# Point mutations in an antibody Fv against a DUF4258 domain-containing protein

The surface covered by the binder combines a greasy patch on the target's strands with a crowd of positively charged side chains around it and a lone acidic residue at one edge. The target was a DUF4258 domain-containing protein from Micromonosporaceae. The binder was an antibody Fv, whose heavy and light variable domains are called HC and LC below. Residues were numbered sequentially along each chain. Structures and binding changes alike were computed by a model that judges predicted interfaces; nothing was measured.

Target sequence: MPELWPEGTEWDDGNFGHATAHGISADEIDQVIANGPVYRRNKRGRSADYLALGTTDGGRRVVVAVEWRPATRRVRPITAWEEGQ

Starting binder: VH: QVQLQESGPGLVKPSETLSLTCTVSGYSINDSDDFGWIRQPPGKGLEWIGSIQVGGTPLYNPSLKTRVTISVDTSKNQFSLKLSSVTAADTAVYYCARSDDDEESDSEYDPDAFDIWGQGTMVTVSS VL: QSALTQPPSASGSPGQSVTISCTGTSSDFGDSSLVSWYQQHPGKAPKLMIYEVSKRPSGVPDRFSGSKSGNTASLTVSGLQAEDEADYYCSSGDLFFPYVFGGGTKLTVL

A model of the two together, with the target as the first chain:
């Protein structure tokens, strides 16, 4: 698994609703990706390629499940949630 | 059949670095593997030290994070643990383990359990 | 995730059932948290007995069962046998801290 150095997030009509459905705003998701999260491979055969483990600017510990977009070098959020305090 | 085997010095002096290697046999380590280090002080319980996905960044127990380095050497089919600045409190049996990436899991995002363990190696920190 | 609390000991006679509890805080150990159980005989490595609350790995007999209600998970050993005498550890966690272990329960077969 190479280190991911995404240039940012990718938002479209298909992902905004479900990516923000669990209490993490799109701005907070963008913050997690910009703040240099730890990337782990997701389980094989799942919808998202990677799990980004990071923090928002406000200090919330958030996991963002993402698809990797090599053509644009961006990550496309699929879902996100806050992990235990 | 997959086997994990810990190796390294059984005696380490205080303030030095504890260094252990886990050798994997039965297959070649690949990017689907996730390995961990767990320790157990004599007569006490289990404590997770950290984990690493092959080709990825390690994840560490926050209580040990400043002293721990975990790495993988795919050319030697090994992964390793270094714990710096040891004290008597670091005396324990050290286990390496592999977590299972079971595709039949109902959980998409939760951590997998450790299904294969090494036999453990005792490390004593003493003057 | 904070500590997981187990009783330090449990006991039963051969053929009986014994249940070992594993309790977390409600904020750290909610209904969606997954729990694993490990068996450890003296001088041996832990062995995975239960994962994802109630699933058994291949080779683990069905007299070992797991359940969870609220912030308490349970391991039940039915038809207790002498070889079940061991230490038992629960484990749970999240993606940031994936492996919190309980303090362990020594199961004695009388």

In the starting model, the greasy patch comprised target L51, L53, V63, A65 and W81. HC Y109 and LC L95 and F96 covered much of it. Acidic HC residues faced the basic target residues R40, K43 and R44, while LC D94 lay beside target E83, a residue of like charge. Each variant below was compared with the baseline, the best design at that point.

## 1. Variant HC D31S

The mutation D31S lay in CDR-H1, where the backbone of D31 made an H-bond to target R41. It seems that D31S, when placed in the baseline, was predicted to be inconsequential for binding. S31 kept the same backbone H-bond, which probably explains the small effect, and HC L59 newly touched target L53. The baseline was retained.

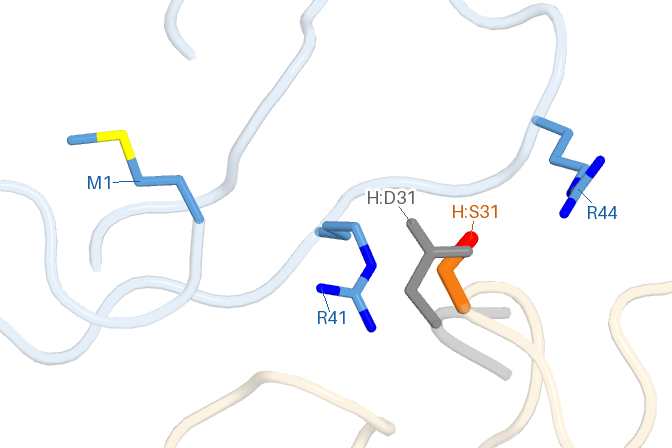
HC D31S, with the old side chain in gray, the new one in orange and target residues M1, R41 and R44 in blue. Here and below, any dashes link polar atoms that lie close in one sampled model; some don't hold up in repeat predictions, and the text doesn't count them.

## 2. Variant HC G55I with LC F96T

G55I altered a CDR-H2 glycine that only grazed target M1. F96T replaced a CDR-L3 phenylalanine lying against target L53, G54, R61, V62, V63 and E83. Consider the two together: relative to the baseline, the predicted affinity was greatly lowered. Neither new residue had a reliably placed contact. Threonine is smaller and lacks the aromatic ring, a likely part of the loss, but the pair did not separate the two effects. The baseline stood.

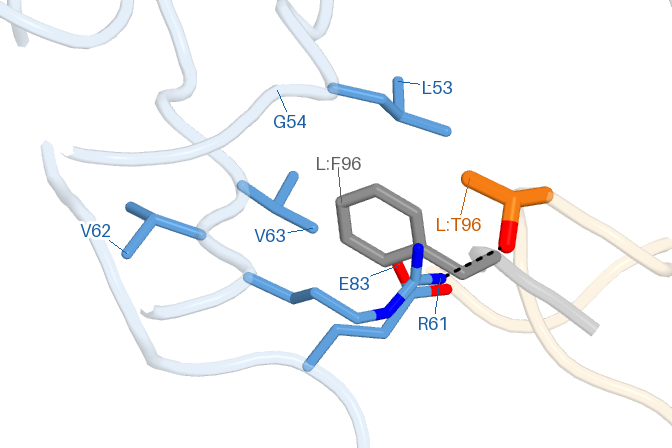
LC F96T beside target L53, G54, R61, V62, V63 and E83.

## 3. Variant HC Q53Y

In CDR-H2, Q53 lay over target R40 and R41, and its side chain made an H-bond to the backbone of R41. On Q53Y, the prediction was of clearly weakened affinity for the target. Y53 still covered both arginines but lacked that H-bond. The backbone H-bonds of HC D31 and V54 to R41 also disappeared, as did contact between HC E103 and target R44. A new salt bridge from HC E108 to target R46 apparently did not compensate for these lost polar contacts. The mutation was not kept.

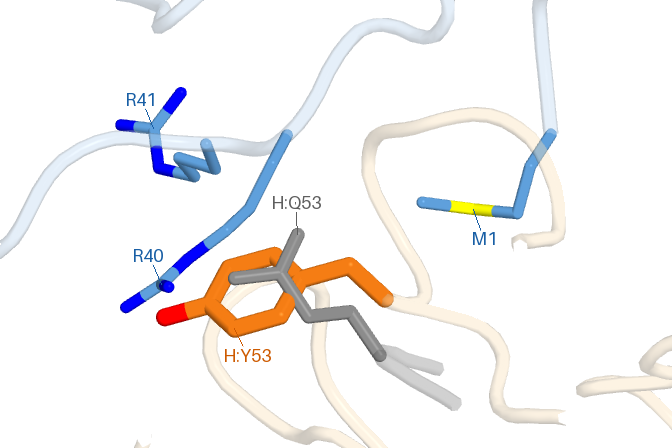
HC Q53Y beside target M1, R40 and R41.

## 4. Variant HC E108L with LC D94Y

E108L changed a CDR-H3 glutamate resting against target R46. D94Y changed the CDR-L3 aspartate that touched target E83 despite their like charges. Following both mutations, the binder was predicted to bind the target more weakly. L108 and Y94 kept those contacts, and LC F96 gained a backbone H-bond to E83. However, HC S107 lost its backbone H-bonds to target K43 and R46, and HC Y109 lost contact with target N42. Removing negative charge near R46 may have contributed, although the two mutations were not separated. Neither was carried forward.

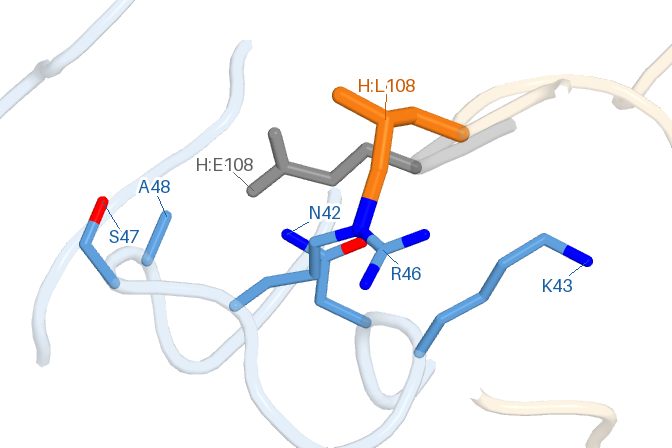
HC E108L beside target N42, K43, R46, S47 and A48.

## 5. Variant HC Y109V

The CDR-H3 residue Y109 reached across target N42, L51, A65, T79 and W81. Introduced into the binder, Y109V gave a predicted affinity that was clearly compromised. V109 touched only W81 among these residues, and LC L95 lost its own contact with W81. The smaller, non-aromatic side chain probably left much of the greasy patch uncovered. Y109 stayed in the baseline.

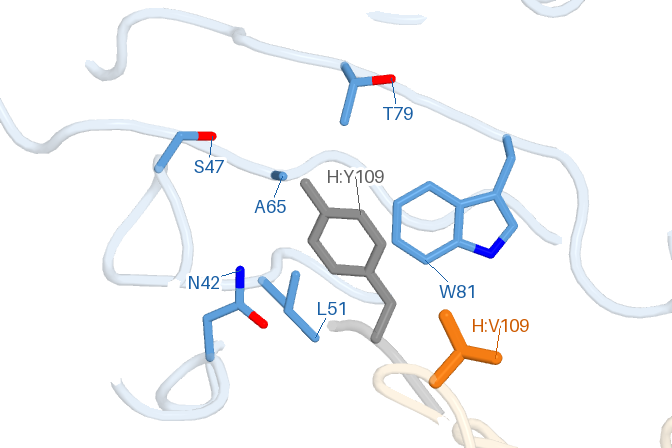
HC Y109V beside target N42, S47, L51, A65, T79 and W81.

## 6. Variant HC Q53R

This variant returned to Q53, which covered target R40 and R41 and held the backbone of R41 through a side-chain H-bond. Seemingly, the predicted affinity of the Q53R variant, compared with that of the baseline, was far lower. R53 had no dependable position at the interface. Placing another positive charge beside two arginines was likely repulsive. Q53 remained in place.

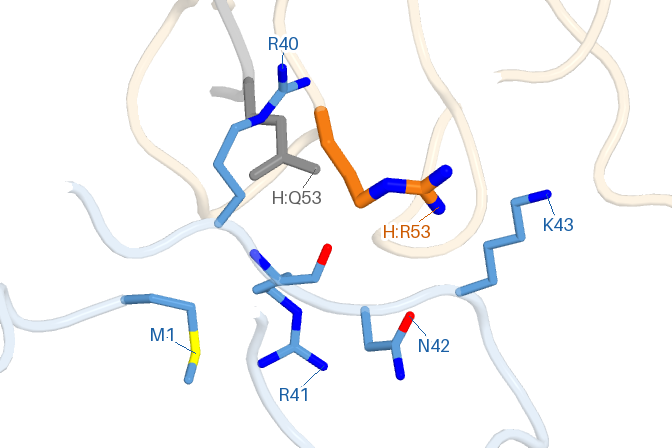
HC Q53R beside target M1, R40, R41, N42 and K43.

## 7. Variant HC E108Q with HC D112W

Both mutations lay in CDR-H3. E108 rested against target R46, and D112 formed a salt bridge with target K43. It seems that E108Q and D112W, when placed together in the baseline, were predicted to be highly unfavorable to binding. Neither Q108 nor W112 settled into a trustworthy contact. Both changes removed a negative charge facing a basic residue, a plausible common cause, but their shares remained unknown. The baseline was unchanged.

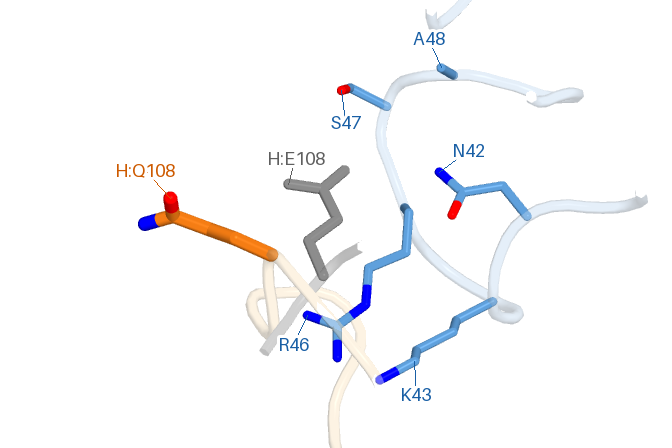
HC E108Q, laid onto the earlier design's pose, beside target N42, K43, R46, S47 and A48.

## 8. Variant HC Q53Y with HC D110Y

Q53Y was tried again, now with D110Y in CDR-H3. Q53 made the R40 and R41 contacts described above, while the backbone of D110 made an H-bond to target K43. Consider the pair: relative to the baseline, the predicted affinity was raised. Y53 covered both arginines and this time its side chain made the H-bond to the R41 backbone. Y110 kept the backbone H-bond to K43 and added contact and an H-bond to target E83. Replacing an acid near E83 with a neutral, polar aromatic residue probably helped. Q53Y had been unfavorable alone, so the gain depended on D110Y or on the combination; D110Y was not tested alone. Both mutations entered the baseline.

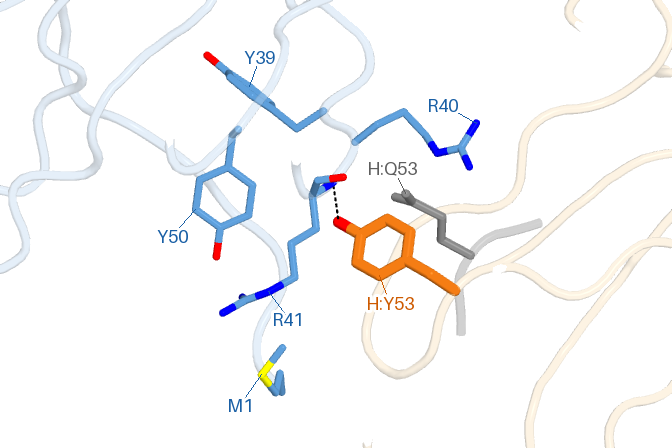
HC Q53Y beside target M1, Y39, R40, R41 and Y50.

## 9. Variant LC F96V

F96 still lay against target L53, G54, R61, V62 and E83. On F96V, the prediction was of greatly weakened affinity for the target. No reliable placement was found for V96. Valine is greasy but smaller and not aromatic, which suggests that hydrophobicity alone was insufficient here. F96 was retained.

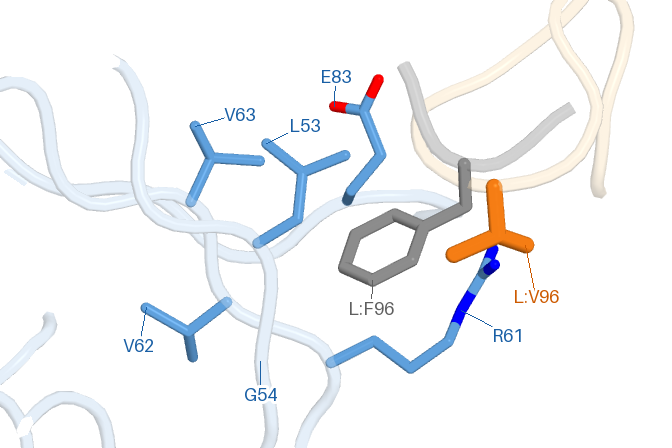
LC F96V, laid onto the earlier design's pose, beside target L53, G54, R61, V62, V63 and E83.

## 10. Variant HC Y109V in the revised baseline

Y109 now touched target L51, A65, T79 and W81. Following Y109V, the binder was predicted to bind the target far more weakly. V109 had no dependable contact in this background. The loss of aromatic bulk again offers the simplest explanation. The tyrosine was kept.

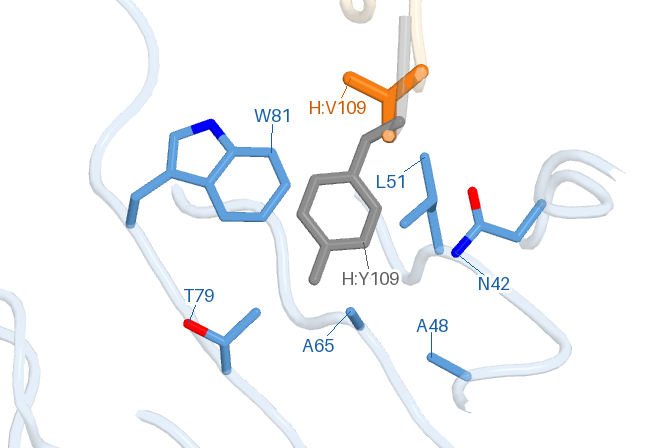
HC Y109V beside target N42, A48, L51, A65, T79 and W81.

## 11. Variant LC S27M

S27, in CDR-L1, only skimmed target G84. Introduced into the binder, S27M gave a predicted affinity that was conserved. M27 made no steady contact with the target, consistent with a position at the margin of the interface. The side-chain H-bond from HC Y53 to the R41 backbone was lost, without a visible penalty. The baseline was left as it was.

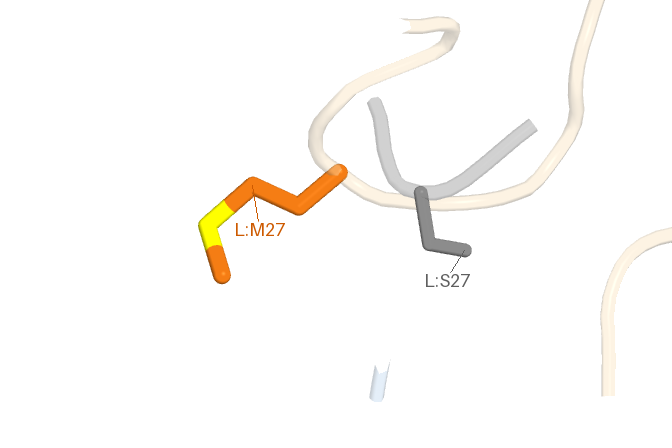
LC S27M, with the old binder laid onto the new pose and no target residue close enough to be drawn.

## 12. Variant HC D33Y

D33, in CDR-H1, had no steady contact with the target. Seemingly, the predicted affinity of the D33Y variant, compared with that of the baseline, was about the same. Y33 touched target N42, and its side chain made an H-bond to the backbone of R41. HC D31 gained a backbone H-bond to target R44, and LC L95 touched target L53. The contacts do not explain why these additions brought no gain. The mutation was not adopted.

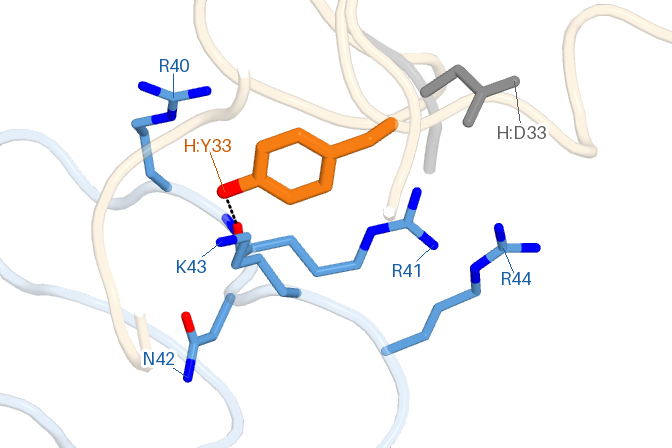
HC D33Y beside target R40, R41, N42, K43 and R44.

## 13. Variant HC T57D

T57, in CDR-H2, made only slight contact with target E3, Y39 and R40. It seems that T57D, when placed in the baseline, was predicted to be favorable to binding. D57 lay against Y39 and made H-bonds to its backbone through both its own backbone and its side chain. HC Y53 also reached target N42 and K43, though it lost its H-bond to R41, and LC L95 touched E83. The added polar contacts with Y39 probably contributed. T57D joined the baseline.

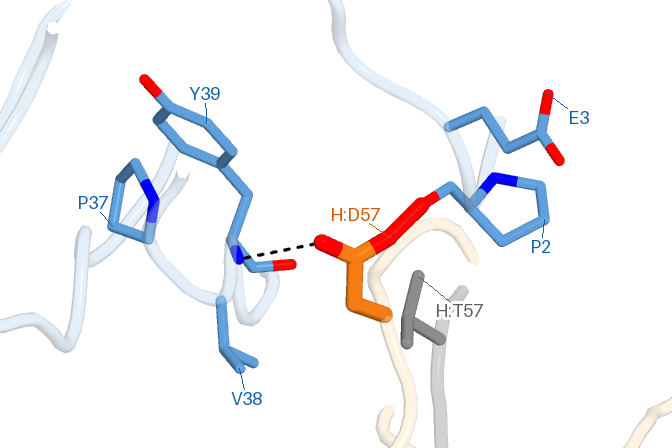
HC T57D beside target P2, E3, P37, V38 and Y39.

## 14. Variant HC G56L

G56, next to D57, merely brushed target P2, Y39 and R41. Consider G56L: relative to the baseline, the predicted affinity was raised. L56 lay against target L4, Y39, R40, R41 and Y50, and HC L59 touched R40. In exchange, Y53 lost contact with N42 and K43, and D57 lost its backbone-to-backbone H-bond with Y39. The large greasy side chain probably more than repaid these losses by covering surface that glycine could not. G56L became part of the baseline.

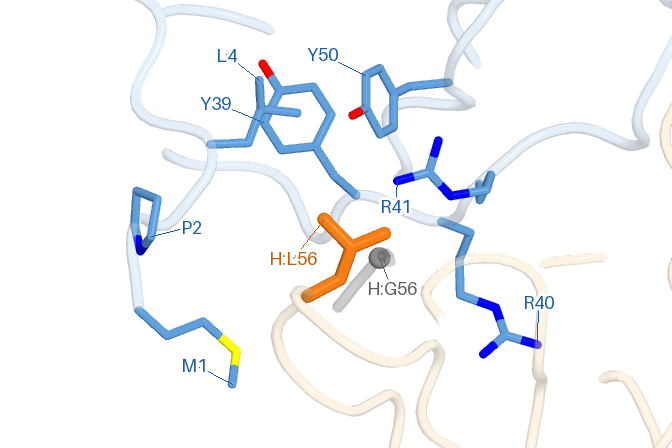
HC G56L beside target M1, P2, L4, Y39, R40, R41 and Y50.

## 15. Variant HC S32G with LC S32G

The same mutation was made in CDR-H1 and CDR-L1. HC S32 had slight contact with target R41 and R44; LC S32 had no steady contact. On this pair, the prediction was of clearly weakened affinity for the target. HC G32 only grazed R44, and LC G32 remained without contact. Neighboring HC D31 lost its backbone H-bond, its salt bridge and its other contact with R41. Losing that charge pairing likely mattered, but the two mutations were not tested apart. Both serines were kept.

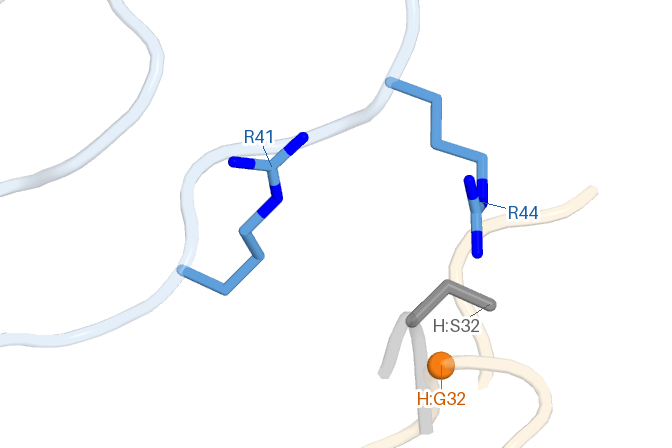
HC S32G beside target R41 and R44.

## 16. Variant HC G55S

G55 made only faint contact with target P2 and E3. Following G55S, the binder was predicted to bind the target about as strongly as before. S55 made an equally faint contact with target M1, so a small polar side chain probably had little to gain or lose here. The baseline was retained.

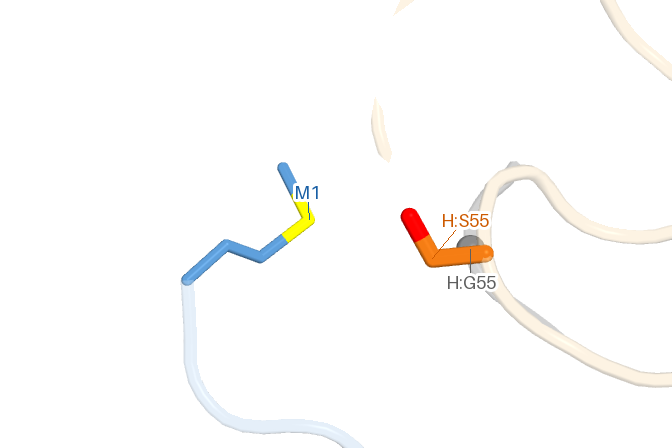
HC G55S beside target M1.

## 17. Variant HC E103D with LC F96D

E103, in CDR-H3, touched target R44 and made a backbone H-bond to R46. F96 covered target L53, G54, R61, V62, V63 and E83. Introduced together, E103D and F96D gave a predicted affinity that was severely compromised. Neither aspartate had a reliable placement. Putting a small charged residue where the aromatic ring had met a greasy surface was probably costly, though the share of E103D was not isolated. Neither mutation was kept.

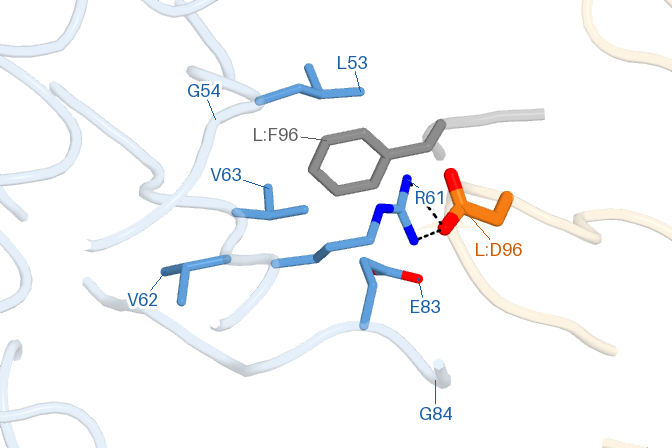
LC F96D beside target L53, G54, R61, V62, V63, E83 and G84.

## 18. Variant HC N30D

N30, in CDR-H1, had no steady contact with the target. Seemingly, the predicted affinity of the N30D variant, compared with that of the baseline, was about the same. D30 likewise made no steady contact, which fits the lack of effect. The baseline was unchanged.

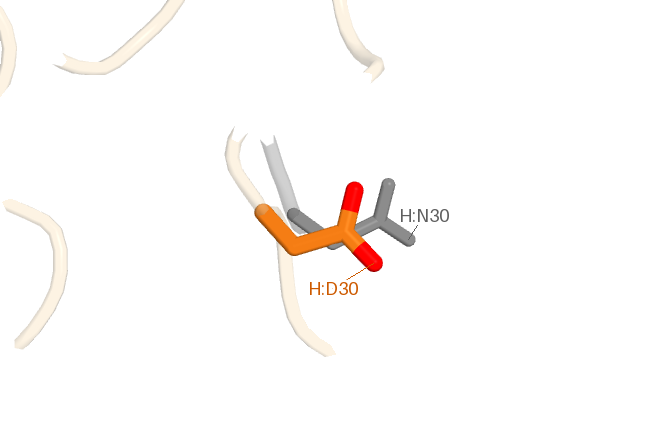
HC N30D, with no target residue close enough to be drawn.

## The final design and what the target favors

The best design carried HC Q53Y, G56L, T57D and D110Y, and its predicted affinity was far higher than that of the starting binder.

Final binder: VH: QVQLQESGPGLVKPSETLSLTCTVSGYSINDSDDFGWIRQPPGKGLEWIGSIYVGLDPLYNPSLKTRVTISVDTSKNQFSLKLSSVTAADTAVYYCARSDDDEESDSEYYPDAFDIWGQGTMVTVSS VL: QSALTQPPSASGSPGQSVTISCTGTSSDFGDSSLVSWYQQHPGKAPKLMIYEVSKRPSGVPDRFSGSKSGNTASLTVSGLQAEDEADYYCSSGDLFFPYVFGGGTKLTVL

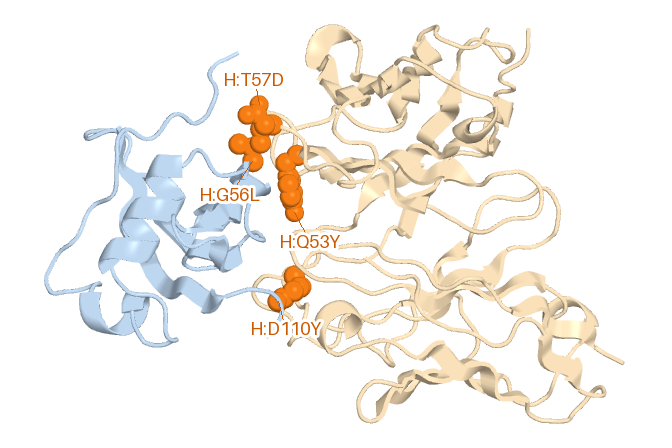
The whole final complex, with the target in pale blue, the binder in pale orange and the side chains that differ from the start as orange spheres.

The predictions favor large aromatic side chains over the target's greasy strands. HC Y109 should be kept, since valine failed in both backgrounds. LC F96 also appears essential: valine failed alone, and threonine and aspartate failed in pairs.

Around this core, the target's basic residues favor acidic partners. In the final model, HC D31, D34, D101, E108 and D112 formed salt bridges with target R41, R40, R44, R46 and K43, respectively. Replacements of E108 and D112 fared poorly, but only in pairs. D31 calls for more caution, because serine was tolerated there in the starting design.

At HC 53, arginine should be avoided beside target R40 and R41. Tyrosine is favored together with Y110, whose side chain can meet target E83, but not on its own in the starting design. Leucine at HC 56 suits the surface around target L4, Y39 and Y50. Aspartate at HC 57 was favorable when introduced, although its contacts with Y39 were no longer prominent in the final model.

HC 30, HC 33 and LC 27 offered little leverage in the changes tried. HC 55 tolerated serine, while isoleucine there remains unresolved because it was tested only alongside F96T.